# Mutations in a minibinder modelled against a Piscirickettsiaceae response regulatory domain

The starting design was a 64-residue minibinder that sat with the edge of its β-sheet against a strand of its target, a response regulatory domain-containing protein from Piscirickettsiaceae. All structures and outcomes described here were computed from models of the interface, and none was measured.

Target sequence: MKDCATQENINVFAVDDSEVICSLLKITLEKSGLHLTLSRNLGDAKQIVQSTQFDLIIVDYMLSIEDNGLQLVEFLKETINAATPVLMLSAEIDEPIKQRAKQLGVKAWMKKPFSPDSITELSQRLLANQNIKRPTKPN

Starting binder sequence: DDDDDRRIRRLLRLHIRRFRLENGEEVDEDFTYATIFDDDGYDMEFYYFTINGRRRVRIRRRRR

The predicted pose of the binder on its target:
Amino acid sequence: MKDCATQENINVFAVDDSEVICSLLKITLEKSGLHLTLSRNLGDAKQIVQSTQFDLIIVDYMLSIEDNGLQLVEFLKETINAATPVLMLSAEIDEPIKQRAKQLGVKAWMKKPFSPDSITELSQRLLANQNIKRPTKPN
Amino acid sequence: DDDDDRRIRRLLRLHIRRFRLENGEEVDEDFTYATIFDDDGYDMEFYYFTINGRRRVRIRRRRR
Repeated sequence: MKDCATQENINVFAVDDSEVICSLLKITLEKSGLHLTLSRNLGDAKQIVQSTQFDLIIVDYMLSIEDNGLQLVEFLKETINAATPVLMLSAEIDEPIKQRAKQLGVKAWMKKPFSPDSITELSQRLLANQNIKRPTKPN
Repeated sequence: DDDDDRRIRRLLRLHIRRFRLENGEEVDEDFTYATIFDDDGYDMEFYYFTINGRRRVRIRRRRR
């Protein structure tokens, strides 16, 4: 029997200050086979991204009155997650903020609210675009 | 801004209406909008919607 490709978790980090959104993301994306780590604030998120490399980072723009997701995106540049694709979530379509996210290298933007199917489909697309840079062999 | 938001909603309604006319199916108003930023000078716009309980996605390239 030939070995299958090495089984590795596909690790996704999600940052949102809403417990409801964090729960939705975890339930939804883990049903599709992804492994989720969650954080509800910028400070914890910074510690996590310094110690763990992820395949995708999902971050809400509004994290608190004082903190936004672009601060995390800027911080990632100095970590082992500098090349990790970022999906930003936002309750409002704000073109200046969307353009700033693009300039900072955010890979994708999704408007809230989102359906479970839509976040799953978009996340899988972003993960598929990273297959070229991973040591895996298609079978 | 408010103009961009109205444009996106209008585009989604037009996509749903066209799909309904071409397929004769009911279309639910459960939709989401997303963008993937592309390096080739175009963005990829995604319109996620549900038709008769079935998920659909419409993808459009847009020049910046």

In the binder's first strand, Y33, T35 and F37 formed backbone hydrogen bonds with target K111, W109 and K107, respectively. Binder T32, A34 and I36 covered a hydrophobic patch comprising target F114, M110, L122 and L126. In the second strand, D43 formed a salt bridge with target K102, while F46 and Y48 leaned on the target helix bearing S118, E121 and R125. Each mutant was made from, and compared with, the best design up to that point, termed the parent sequence.

## 1. D to P at position 30

Changing D to P at position 30 was predicted to be neutral for binding. In this binder loop, aspartate had only grazed target S115, whereas proline rested against it. Binder T32 gained a hydrogen bond to target S118, but Y48 drew away from target M110. These small changes may have offset one another, and the mutation was not kept.

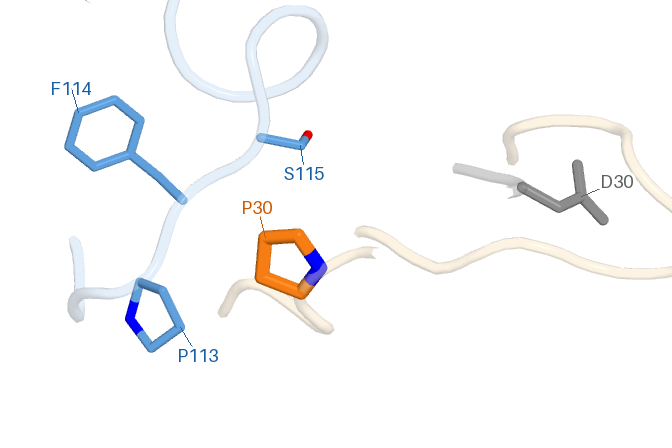
D to P at position 30 near target P113, F114 and S115, with the earlier binder overlaid on the new pose, the old side chain gray, the new one orange and target residues blue. Only one of the repeated predictions is pictured each time, with dashes for its possible hydrogen bonds; the text follows the consensus of the predictions, so the two can differ.

## 2. T to R at position 35 and F to L at position 37

The binder with T to R at position 35 and F to L at position 37 was a weaker predicted hit than the parent sequence. Binder T35 had hydrogen-bonded to target K98, and F37 had lain against K98, K102 and the stretch from V106 to W109. The mutant could not be placed reliably and was discarded. Arginine may have been repelled by the lysines, and leucine may have covered less surface, but the two effects were not separated.

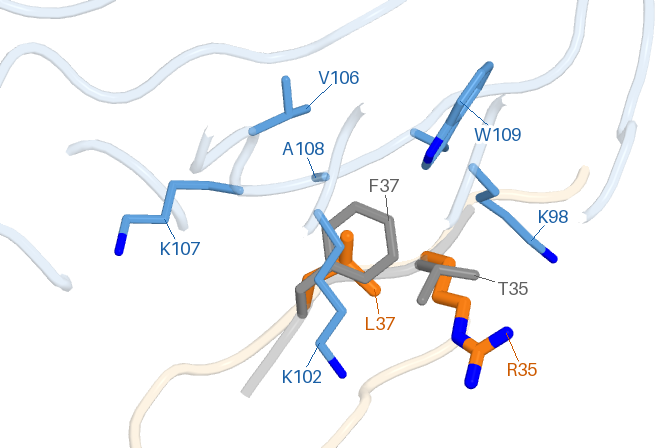
T to R at position 35 and F to L at position 37, with target K98, K102 and V106 to W109.

## 3. Y to H at position 48

Y to H at position 48 was expected to leave binding much as it was. Tyrosine had touched target M110, S118 and E121 and hydrogen-bonded to E121, whereas the smaller histidine found no lasting partner. Elsewhere, binder Y33 gained packing with target K111, while I36 and R55 lost it with target L126 and D117. The tyrosine's contacts apparently added little, although Y48 remained in the parent sequence.

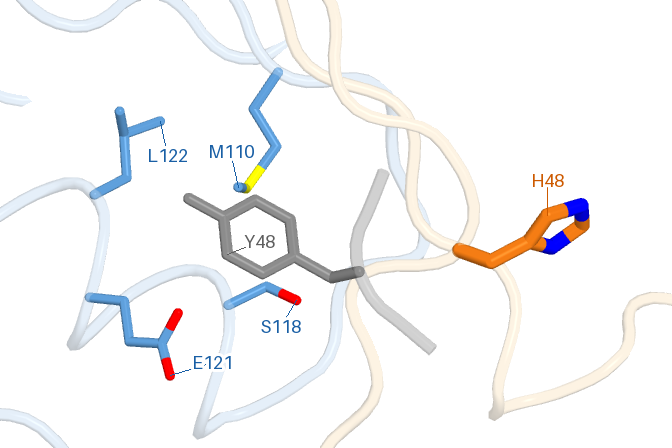
Y to H at position 48, with target M110, S118, E121 and L122.

## 4. A to G at position 34

With A to G at position 34, the binder was predicted to grip about as tightly as the parent sequence. Alanine's methyl group had rested on target M110, and glycine only brushed W109 and M110. Binder I36 and Y48 also lost contacts, but D4 reached target I27 and T32 hydrogen-bonded to target S118, perhaps in compensation. Alanine was retained.

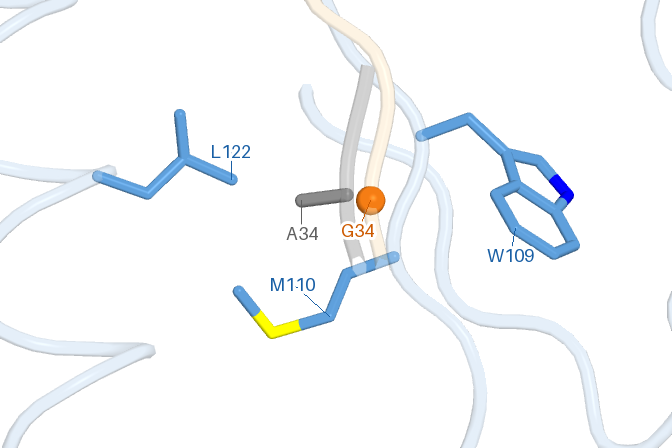
A to G at position 34, with target W109, M110 and L122.

## 5. D to Y at position 43

In the mutant with D to Y at position 43, the modelled association was weaker than in the parent sequence. Aspartate had paired with target K102, and with tyrosine no dependable bound arrangement emerged. An uncharged ring cannot form that salt bridge, which suggested that negative charge suited this lysine-rich part of the target. D43 was kept.

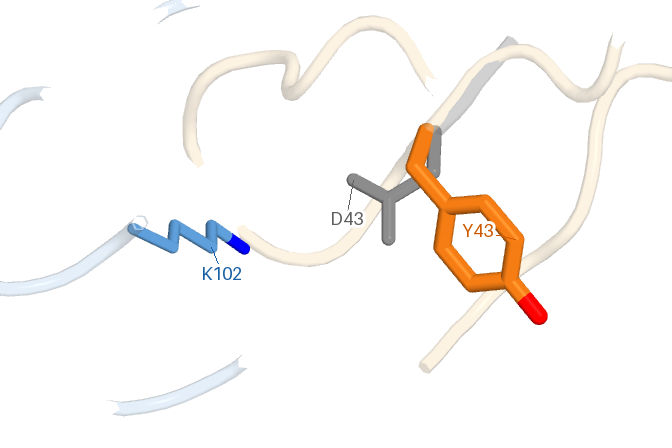
D to Y at position 43, with target K102.

## 6. Y to N at position 48

Y to N at position 48 left predicted affinity about the same. Asparagine exchanged the ring's packing and its hydrogen bond to target E121 for a hydrogen bond to target S118. Binder D4, T32 and Y33 gained contacts, while I36 and F46 lost some. As with histidine, a smaller polar residue seemed to serve about as well as tyrosine, and the parent sequence was unchanged.

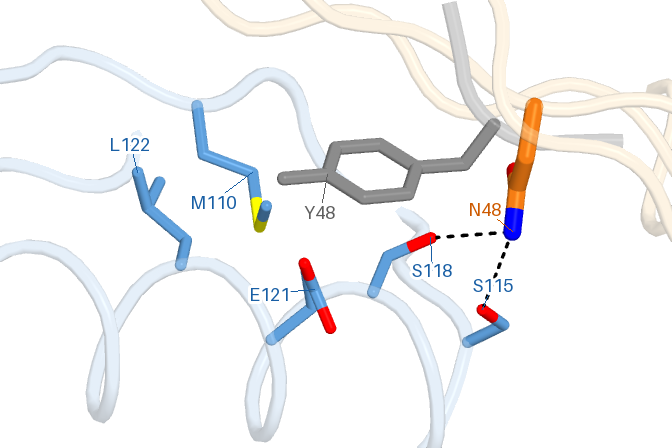
Y to N at position 48, with target M110, S115, S118, E121 and L122.

## 7. Y to W at position 48

Changing Y to W at position 48 was predicted to be strongly stabilizing for binding. Tryptophan touched target M110, S118 and E121 and hydrogen-bonded to E121, just as tyrosine had, so its partners alone did not explain the gain. In this model, however, the binder's helix also lay along the target, with L11 on target L24 and H15 on target P113. The indole may have favored a seating that engaged helix and sheet together. This mutant became the parent sequence.

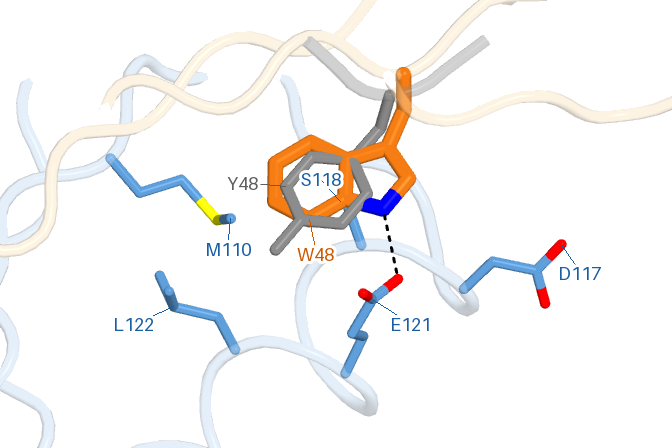
Y to W at position 48, with target M110, D117, S118, E121 and L122.

## 8. D to L at position 4 and L to H at position 12

The binder with D to L at position 4 and L to H at position 12 was a far weaker predicted hit than the parent sequence. In the binder's helix, D4 had rested on target K31 and L12 on target P116, and neither replacement held a stable contact. Binder D5 lost its salt bridge to K31, and I8 left target I27 and P116. This end of the helix appeared to have loosened, though neither mutation could be singled out. Both were dropped.

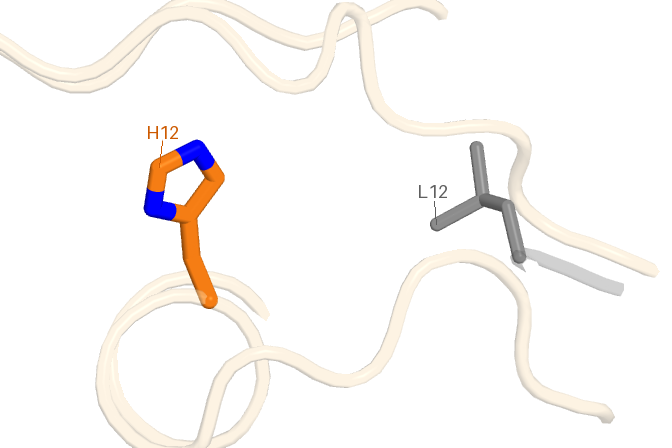
L to H at position 12, with the earlier binder overlaid on the new pose and no target residue near enough to draw.

## 9. F to E at position 19 and V to R at position 57

F to E at position 19 with V to R at position 57 was expected to leave binding roughly unchanged. In the helix, glutamate kept phenylalanine's contacts with target K112 and P113 but lost A91. In the third strand, arginine formed a salt bridge with target E121, which valine had scarcely reached, but also approached the like-charged target R125. The salt bridge from binder E25 to target K111 disappeared. Gains and losses may have balanced, and neither mutation was carried forward.

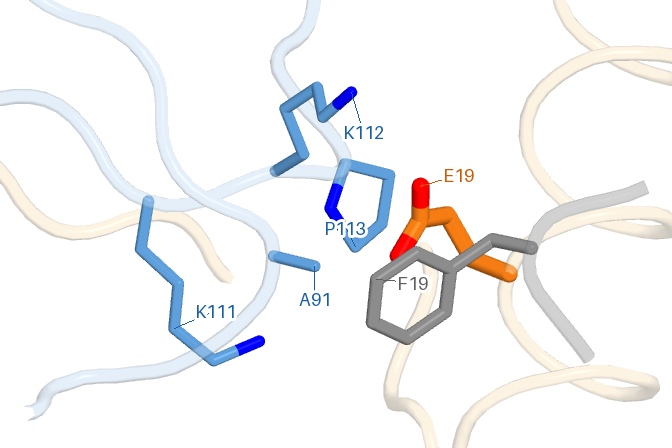
F to E at position 19, with target A91, K111, K112 and P113.

## 10. H to Q at position 15

Once H to Q at position 15 was made, the modelled grip was about as tight as that of the parent sequence. Glutamine preserved this helix position's hydrogen bond to the backbone of target F114 and its packing with I21 and P113, while losing L24 and K112. Binder L12 picked up the contact with L24. The conserved hydrogen bond plausibly explained the tolerance, but H15 was retained.

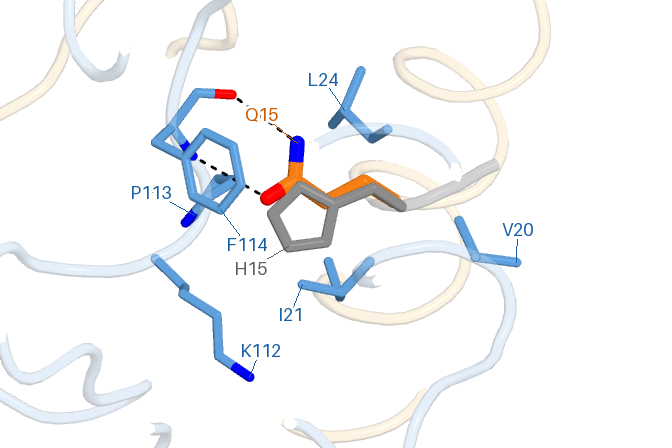
H to Q at position 15, with target I21, L24 and K112 to F114.

## 11. L to W at position 11

In the mutant with L to W at position 11, the predicted association was far weaker than in the parent sequence. Leucine had fitted against target S23 and L24, helix to helix, whereas tryptophan made no persistent contact. The binder shifted, separating its D4 and D5 from target K31 and its I8 from target I27. The indole was probably too bulky for this junction, and leucine was kept.

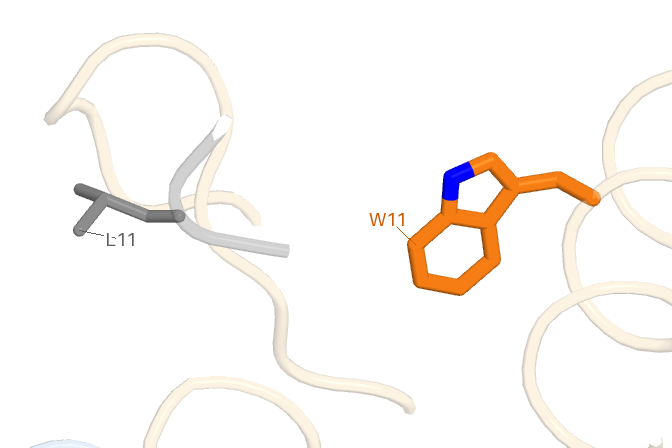
L to W at position 11, with the earlier binder overlaid on the new pose and no target residue within drawing range.

## 12. I to E at position 59

I to E at position 59 greatly weakened predicted affinity. This third-strand isoleucine had only skimmed target R125, and although glutamate could in principle pair with arginine, the mutant had no well-defined position on the target. So slight a contact did not account for the loss. Isoleucine favors strands and may have supported the binder's own sheet. The mutation was rejected.

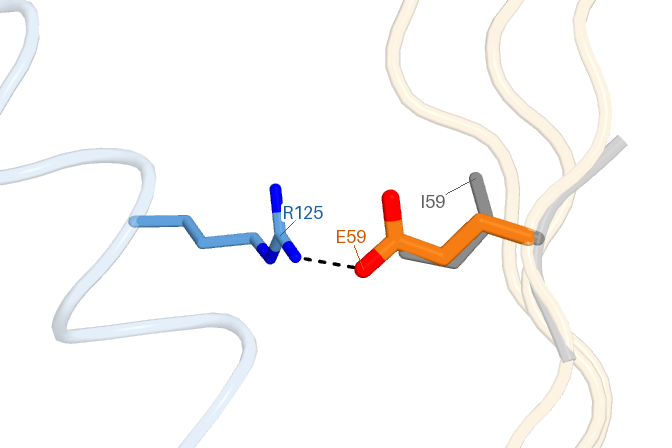
I to E at position 59, with target R125.

## 13. I to L at position 16 and R to A at position 64

Combining I to L at position 16 with R to A at position 64 was predicted to be destabilizing for binding. Leucine kept the helix's contact with target P113, and alanine at the binder's terminus removed a positive charge near target K102. Neither local change explained the decline. It may instead have reflected the loss of contacts between binder D4 and target K31 and between binder E25 and target K111. Neither mutation was kept.

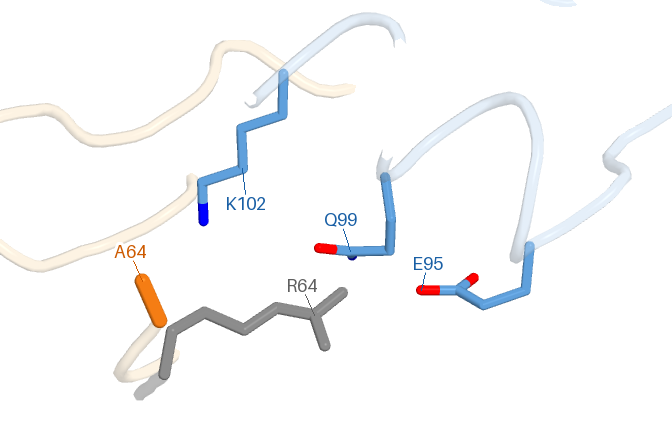
R to A at position 64, with target E95, Q99 and K102.

## 14. V to N at position 57

The binder with V to N at position 57 was a much weaker computed hit than the parent sequence. Both side chains made only marginal contact with target E121, yet binder D4, I16 and E25 lost their hold on target K31, P113 and K111, respectively. Asparagine suits strands less well than valine or the arginine tolerated in mutant 9, so an indirect effect through the fold was plausible. Valine was retained.

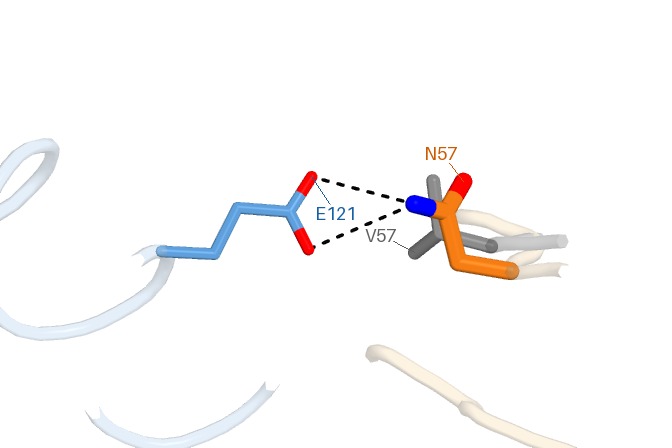
V to N at position 57, with target E121.

## 15. F to H at position 19 and W to F at position 48

F to H at position 19 with W to F at position 48 was expected to improve binding. Histidine stayed against target A91 and P113 but left K112. Phenylalanine stayed against target S118 and E121, giving up M110 and the hydrogen bond to E121, while binder A34 newly reached target L122. Smaller rings may have let the sheet settle closer, but the contacts offered no clear explanation, and neither mutation was tested alone. Both entered the parent sequence.

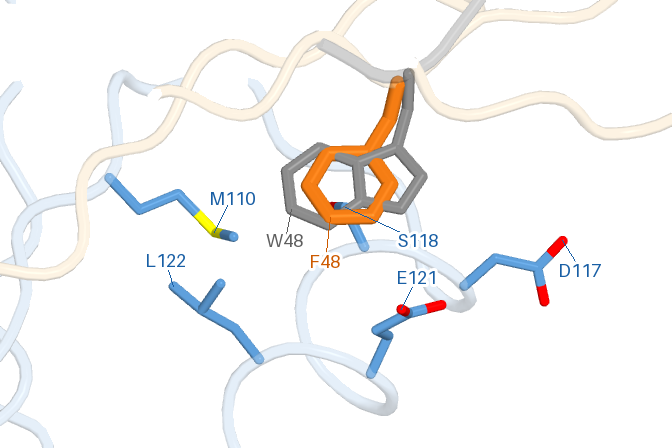
W to F at position 48, with target M110, D117, S118, E121 and L122.

## 16. L to H at position 12

With L to H at position 12, the binder was predicted to grip more tightly than the parent sequence. Histidine kept leucine's contact with target P116 and added S115, and binder I8 gained target T28. A flat, polar ring may suit this junction of serine and proline. The loss in mutant 8 therefore probably involved D to L at position 4, or the different residues then at positions 19 and 48. The mutation was carried forward.

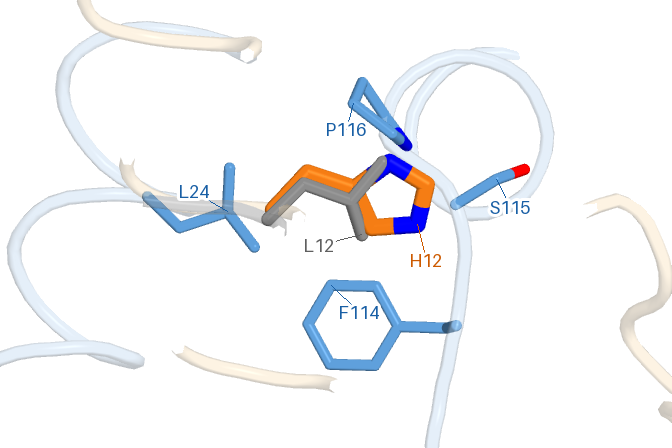
L to H at position 12, with target L24, F114, S115 and P116.

## The best design and what the predictions favored

Mutant 16 was the best design overall, with a confidently modelled interface and far better predicted binding than the start. Its net mutations were L to H at position 12, F to H at position 19 and Y to F at position 48.

Final binder sequence: DDDDDRRIRRLHRLHIRRHRLENGEEVDEDFTYATIFDDDGYDMEFYFFTINGRRRVRIRRRRR

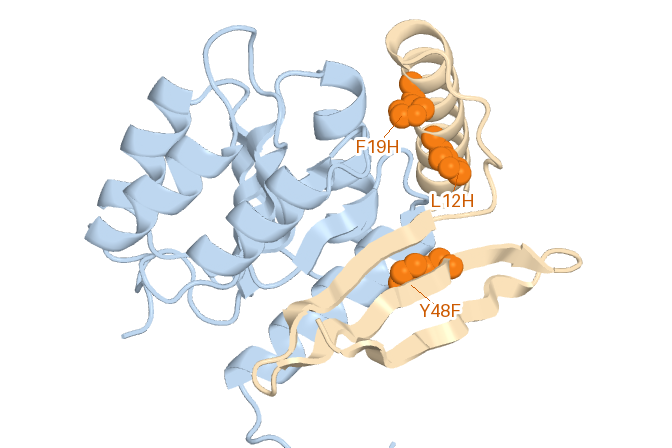
The final complex, with the target pale blue, the binder pale orange and side chains that differ from the start as orange spheres.

The predictions favored a binder that held this target with both sheet and helix. Binder residues 32 to 37 supplied strand pairing and hydrophobic cover, with a small hydrogen-bonding side chain at 35 and an aromatic at 37. Acidic residues at 25, 39 and 43 met target lysines. Position 48 did best with tryptophan or, alongside histidine at 19, phenylalanine. In the helix, the models favored leucine at 11, histidine at 12 in the final background, and histidine or glutamine at 15 to hydrogen-bond with the backbone of target F114.

The predictions disfavored a bulky ring at binder position 11, tyrosine in place of the acid at 43, and arginine at 35 combined with leucine at 37. They also argued against asparagine at 57 and glutamate at 59, where the original strand residues hardly touched the target but appeared to support the rest of the interface.